The target is an aminopeptidase from Photobacterium, or possibly one domain of it. The site lies mostly along a helix at the end of its chain, where hydrophobic and polar side chains mix, and extends onto a neighboring strand and loop.

Target sequence: MDYDFSQTEINIEQGTLVVTPPLFEFDNFTVVAKVLLQRLDATLIDQEPSADLQQWLIDFEGCQLLLKAEYYTASMWLELLTLNDIESLIFIQQLLSHY

The starting design is a 94-residue minibinder: MSRRSRGGSERGRRAYERLLEALAEGDFIIILAVLSFVAEEEPSEEELEEMKEVAVAYFDREIETGDREKAEKLKRRAVKLFELMKRKERERRQ

Co-folded model of the target and the binder:
């Protein structure tokens, strides 16, 4: 897979990491999300789809967090369940910048 | 590149000094942020190995004297980032 996740934006105070792949494709969210999880070696725990928002509960090295995407804006981001896990989000950003 | 060995070594040393300062502060968030700066300085594989050894020594001390589970987790993560940086440097030379 050729997706580039290296350009990200972190908000430490809100606990979010925006992932802006160069190839935004409205119909390809699931494919893009699975590639992201594979690169992070993260596992999918649960899916809660809605009309406007995809929300996956994922596990990254024992830290649970949300992978969210909004179809109409072609946006994707990771969101912490607790700010106590901010080190994991920063680490994810670093991992993605080295791939 | 007539200056590449001197200039790269200078940038590598700056990255190393920033890593040592971050380790002296003892704040993991700062340590992780410095690794992004280290990667931007494009240190050699040997310089990256030296930096990894210093970081490992820091975390091994924290395992003995502090929160063992947190320090072990942070050590594993730092090692992974250094190995990724070394791999990228090897690929650049191929």
């Amino acid at each position: 897979m050729d997706y580039d996740f290296s350009q990200t934006e972190i908000n430490i105070e809100q606990g979010t990491l925006v992932v802006t792949p160069p190839l935004f494709e409205f119909d390809n969210f699931t494919v893009v999300a699975k590639v992201l999880l594979q690169r992070l070696d993260a596992t999918l725990i649960d899916q809660e789809p809605s009309a406007d928002l995809q929300q996956w509960l994922i596990d990254f090295e024992g830290c649970q967090l949300l992978l969210k995407a909004e179809y109409y804006t072609a946006s994707m981001w990771l969101e912490l369940l607790t700010l106590n896990d901010i080190e994991s989000l920063i680490f994810i950003q670093q991992l993605l910048s080295h791939y | 590149m007539s200056r590449r060995s001197r200039g790269g070594s200078e940038r590598g040393r700056r990255a190393y000094e920033r890593l040592l300062e971050a380790l002296a502060e003892g704040d993991f968030i700062i340590i992780l942020a410095v690794l992004s700066f280290v990667a931007e300085e494009e240190p050699s594989e040997e310089e990256l190995e030296e930096m990894k050894e210093v970081a490992v020594a820091y975390f091994d001390r924290e395992i003995e004297t502090g929160d063992r589970e947190k320090a072990e987790k942070l050590k594993r993560r730092a090692v992974k980032l250094f190995e990724l940086m070394k791999r990228k440097e090897r690929e650049r030379r191929q």

Its helices 2 and 4 face the site, which spans target residues I86 to Y99, along with F60 and E61. Every statement about binding here is drawn from predicted structures, with nothing measured. Each candidate is made from the best design so far, called the parent, and compared with it.

## A ring at position 81

What does L81→F do in the binder's helix 4?

Prediction: It is expected to hurt. In the parent, L81 nestles against target F91, Q94 and L95. With phenylalanine, the binder cannot be placed reliably, perhaps because the rigid ring fits this spot less easily than leucine. L81 stays.

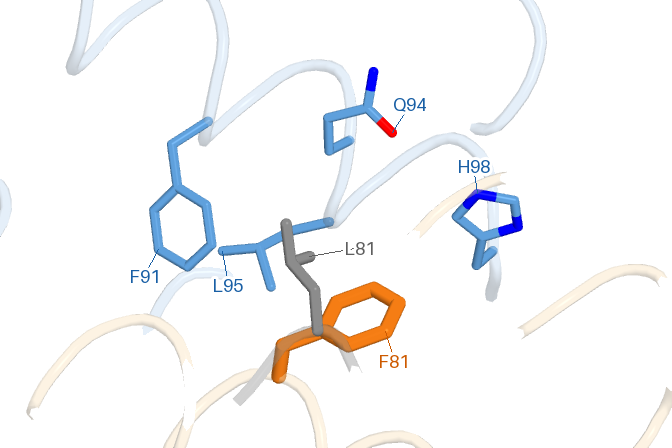
L81→F beside target F91, Q94, L95 and H98, with the old side chain in gray, the new one in orange and target residues in blue. These views use one predicted model apiece and draw its polar contacts as dashes; the text counts only contacts that most of the models share.

## Positions 36 and 81

How does the pair S36→N + L81→F fare?

Prediction: It scores below the parent and is dropped. Binder S36 hydrogen-bonds to target Q94 through its backbone, whereas N36 bonds to Q94 and H98. F81 leaves leucine's partners for target H98. Other contacts form, including a salt bridge from binder K80 to target E61, but binder L32 loses its bond to Q94 and K70 its bridge to target E87. The gains apparently do not cover the losses.

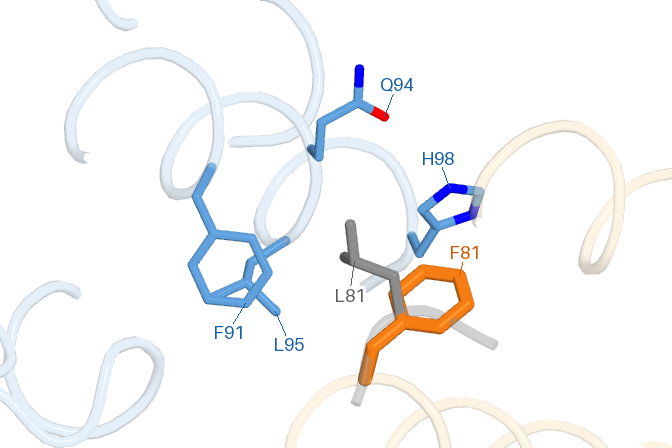
L81→F in this candidate, with target F91, Q94, L95 and H98.

## A glycine and two arginines

What comes of S36→G + K52→R + K70→R?

Prediction: The set is predicted to boost binding, and this candidate becomes the parent. Binder R70 keeps lysine's salt bridge to target E87, G36 only grazes target Q94, and position 52 remains without a lasting contact. Binder L32 gains packing against E87, while L81 loses touch with target L95. Arginine's broad charged group may suit E87, but no single change can take the credit.

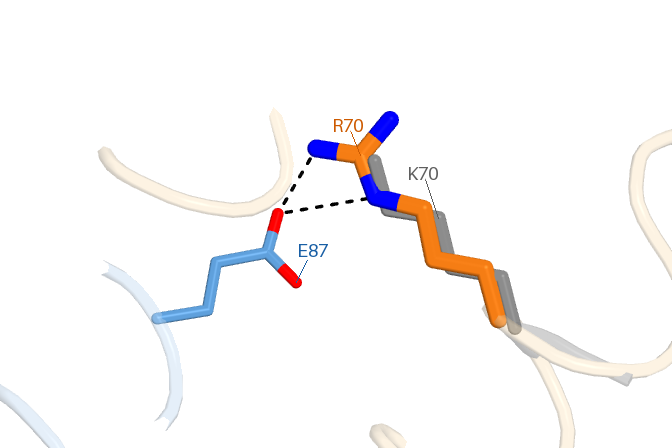
K70→R next to target E87.

## Positions 29, 36 and 81

How does the binder respond to I29→H + G36→T + L81→A?

Prediction: This is a much poorer predicted binder, so the parent stands. There, I29 rests on target I86 and E87, G36 skims Q94, and L81 lies against F91 and Q94. The candidate has no dependable placement. Lost hydrophobic packing on both helices is a plausible cause, though threonine could also contribute.

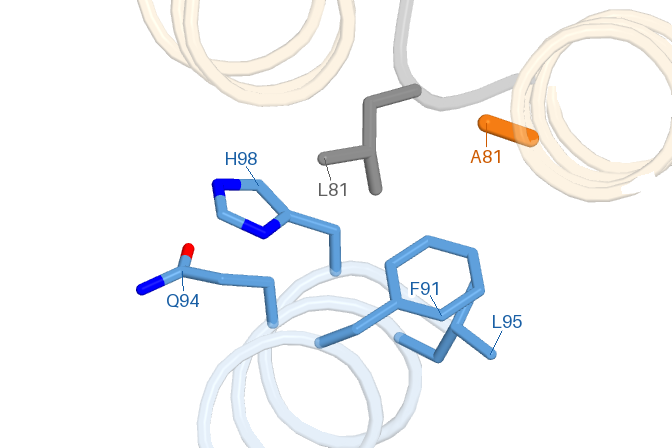
L81→A with target F91, Q94, L95 and H98.

## Proline in helix 2

What about I29→P alone?

Prediction: It is predicted to diminish binding, and I29 is retained. Proline still meets target E87 but gives up I86. Binder L32 loses its backbone bond to target Q94, while G36 gains one, and packing appears against target F91 and L95. Proline's shorter reach and constrained backbone may shift how the helix sits.

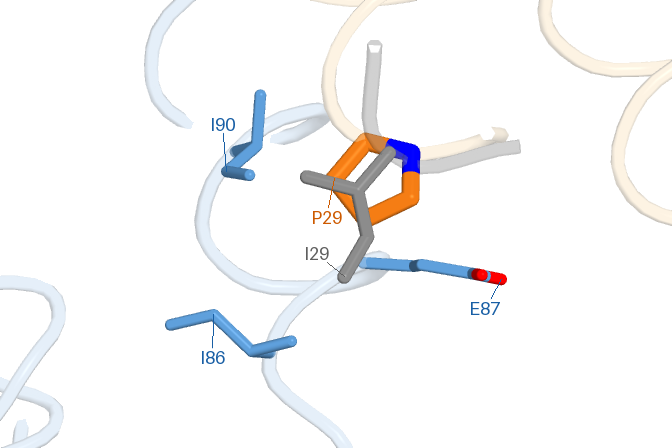
I29→P near target I86, E87 and I90.

## Threonine and histidine in helix 4

Does R77→T + K88→H help or hurt?

Prediction: It is expected to hurt badly, and neither change is kept. Binder R77 forms a salt bridge with target E61, hydrogen-bonds to S88, and presses against S88 and F91. Binder K88 merely brushes target S97 and H98. No convincing complex emerges for the candidate. Threonine is short and uncharged, making R77→T the likelier cause.

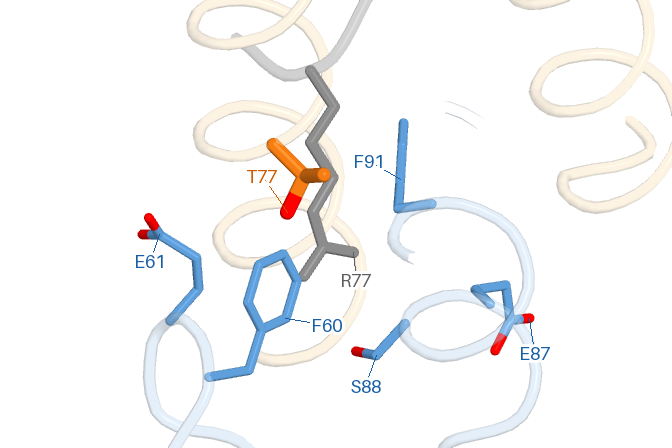
R77→T among target F60, E61, E87, S88 and F91.

## Alanine at position 32

What is the effect of L32→A?

Prediction: The candidate scores far below the parent, so L32 stays. Leucine leans on target E87 while its backbone hydrogen-bonds to Q94; alanine has only glancing contact with target I90 and Q94. This isolated change suggests that a side chain's bulk can hold the backbone in position for a hydrogen bond.

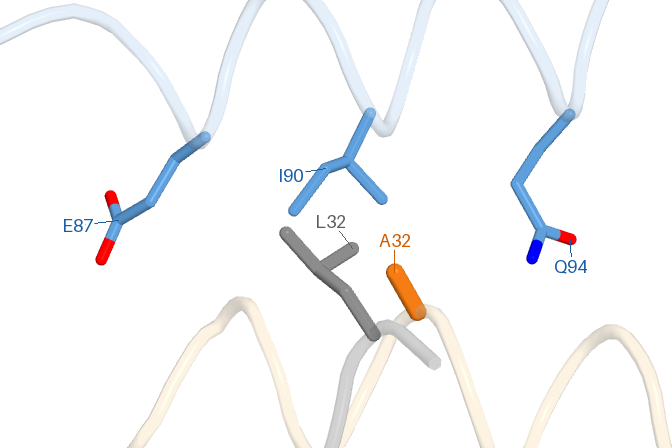
L32→A with target E87, I90 and Q94.

## Positions 35, 77 and 84

Where does L35→Y + R77→L + L84→S lead?

Prediction: It gives a far poorer predicted binder and is set aside. In the parent, L35 hardly reaches target Q94, R77 engages E61, S88 and F91, and L84 sits against H98 and Y99. The candidate's position on the target is uncertain. Leucine cannot supply arginine's polar bonds, and serine offers aromatic rings little surface, so either loss could matter.

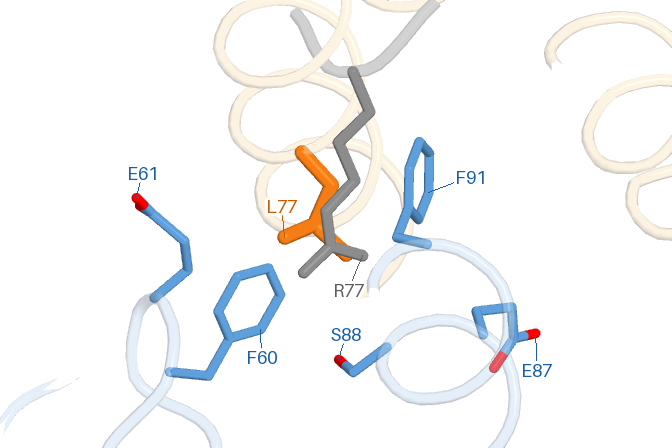
R77→L beside target F60, E61, E87, S88 and F91.

## Lysine and tyrosine in helix 4

How does R77→K + K80→Y compare with the parent?

Prediction: It scores far below, and the parent is unchanged. Binder R77's network around target E61 and K80's packing against target L95 give way to an unresolved interface. Lysine keeps the positive charge but lacks arginine's flat, hydrogen-bonding tip. Charge alone may be insufficient, although the bulky Y80 could also be responsible.

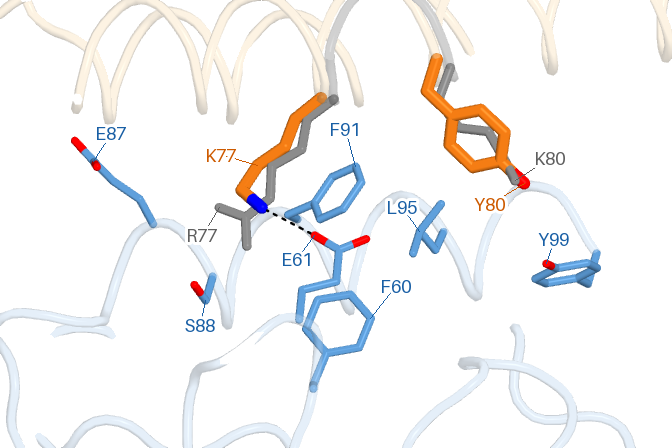
R77→K + K80→Y, with target residues including E61, S88, F91 and L95.

## Positions 28 and 77

What happens with F28→Q + R77→P?

Prediction: The pair is predicted to diminish binding sharply and is discarded. Binder F28 has only marginal contact with target E87, whereas R77 ties into E61, S88 and F91. The candidate finds no trustworthy bound arrangement. Proline removes the charge and may also distort helix 4, since it cannot donate a backbone hydrogen bond.

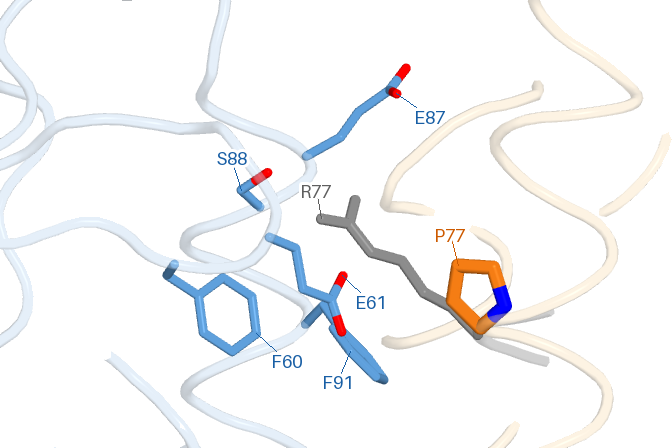
R77→P laid onto the parent's pose, with target F60, E61, E87, S88 and F91.

## Branched side chains in helix 4

What does R77→I + M85→T bring?

Prediction: It is expected to hurt greatly, leaving the parent in place. Binder M85 only brushes target H98, so more is at stake at R77. Isoleucine could in principle pack against target F91, but it cannot replace the bonds to E61 and S88. That remains an inference, as the new complex is too uncertain to read.

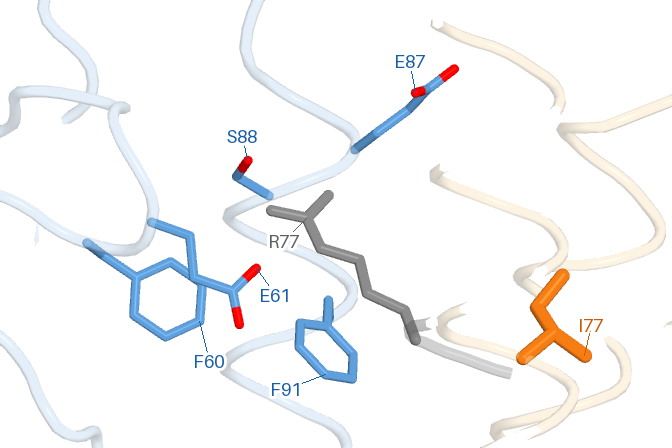
R77→I overlaid on the parent's pose, near target F60, E61, E87, S88 and F91.

## The N-terminal loop

Does G7→I + G8→K make a difference?

Prediction: It is expected to help, and both changes carry forward. Neither binder position holds a steady contact with the target, before or after. Replacing glycines may make the loop less flexible, but the contacts do not explain the gain.

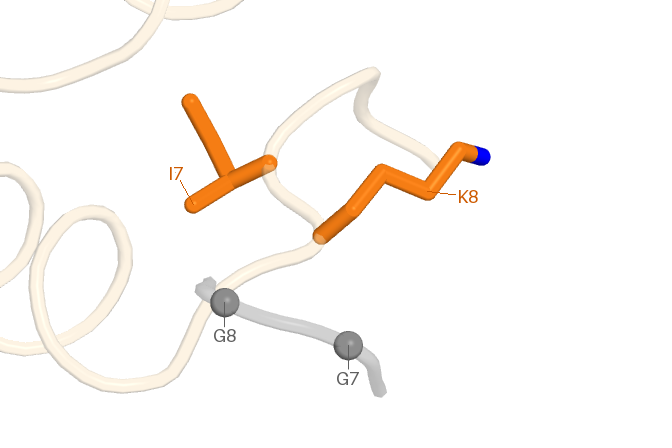
G7→I + G8→K, with the old binder laid onto the new pose and no target residue close enough to draw.

## A charge in helix 1

How does L20→E turn out?

Prediction: This candidate scores above the parent and replaces it. Neither leucine nor glutamate at binder position 20 engages the target consistently. An effect on the binder's own fold or overall charge is possible, though the interface offers no explanation.

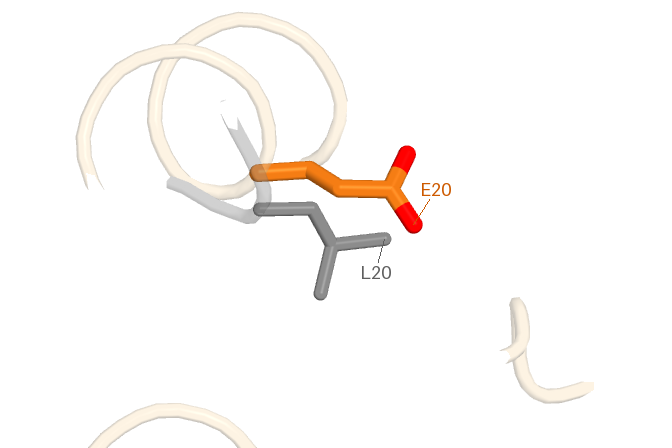
L20→E, with no target residue near enough to show.

## Valine at position 30

What follows from I30→V in the binder's helix 2?

Prediction: It scores about level with the parent, which keeps I30. Neither side chain has a lasting target contact, so trimming one carbon here seems to matter little, even next door to binder I29.

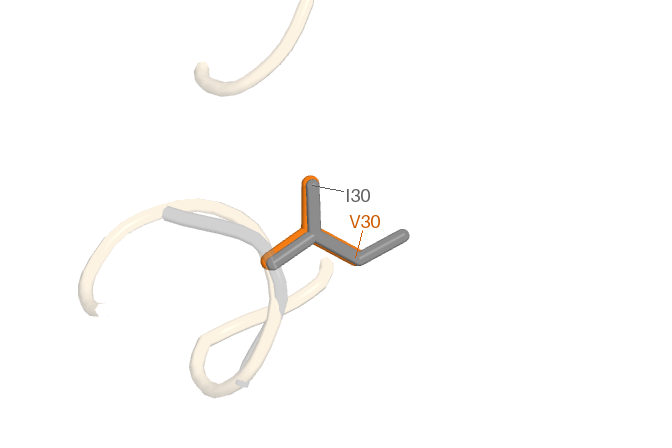
I30→V, with no target residue within drawing range.

## Positions 70, 77 and 80

How does helix 4 take R70→Y + R77→F + K80→L?

Prediction: The result is a much poorer predicted binder and is not kept. The parent's R70 and R77 pair with target E87 and E61, respectively, and its K80 lies against L95. The uncharged replacements cannot form salt bridges, and no clear docking arrangement appears. Extra hydrophobic surface seems a poor substitute beside these acidic residues.

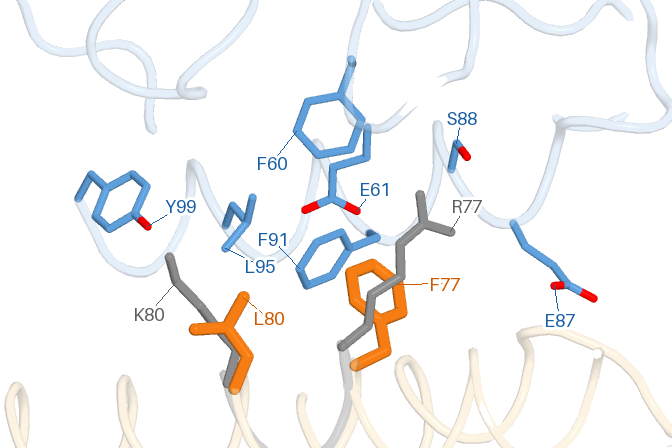
R77→F + K80→L laid onto the parent's pose, with target residues including E61, S88, F91 and L95.

## Positions 35, 73 and 84

What results from L35→V + K73→R + L84→K?

Prediction: The combination is predicted to diminish binding greatly, so the parent remains. Binder R73 gains a salt bridge to target E87, but V35 loses leucine's faint touch on Q94, and K84 meets L95 instead of H98 and Y99. Binder L32 also loses its E87 packing and its bond to Q94. An added salt bridge apparently cannot offset these losses.

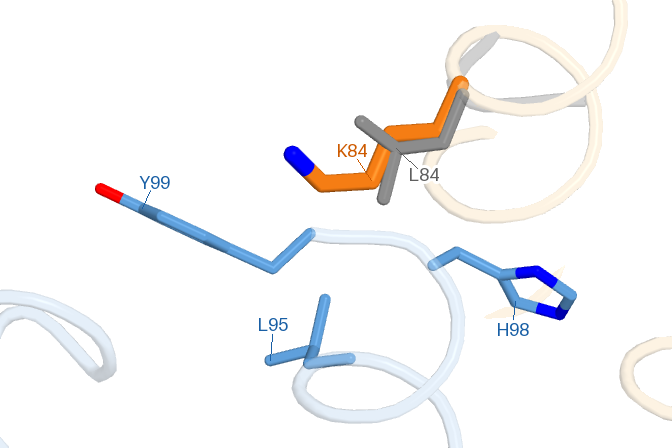
L84→K with target L95, H98 and Y99.

## What this target wants

The best design is the candidate that adds L20→E: MSRRSRIKSERGRRAYERLEEALAEGDFIIILAVLGFVAEEEPSEEELEEMREVAVAYFDREIETGDRERAEKLKRRAVKLFELMKRKERERRQ

It carries G7→I + G8→K + L20→E + S36→G + K52→R + K70→R and scores far above the start, with a confidently predicted interface.

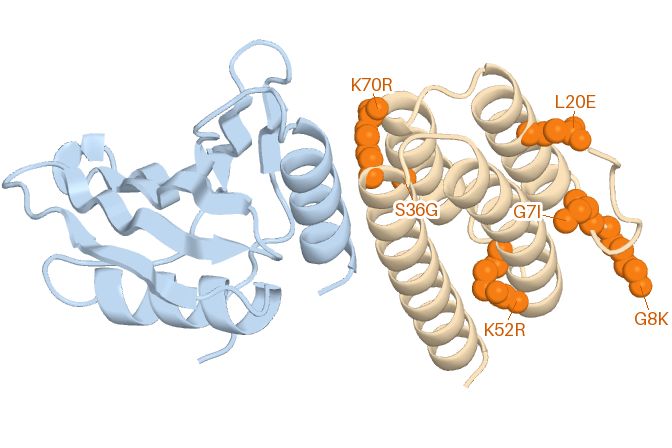
The whole final complex, with the target in pale blue, the binder in pale orange and side chains that differ from the start as orange spheres.

The predictions favor positive side chains facing the target's acids: binder R70 at E87, and R77 at E61, where it also reaches S88 and F91. Every candidate replacing R77 scores far lower, although each carries other changes too.

They also favor aliphatic packing along the target helix. On binder helix 2, I29 meets target I86 and E87, while L32 covers E87, I90 and F91 and bonds to Q94 through its backbone. On helix 4, K80 rests on target L95, L81 on F91 and Q94, and L84 on H98 and Y99.

Single changes argue against proline at binder position 29, phenylalanine at 81 and especially alanine at 32; combined changes caution against polar residues at 84. Several favored changes lie outside the interface, so the predictions support preserving its arginines and aliphatic side chains while exploring the rest of the binder.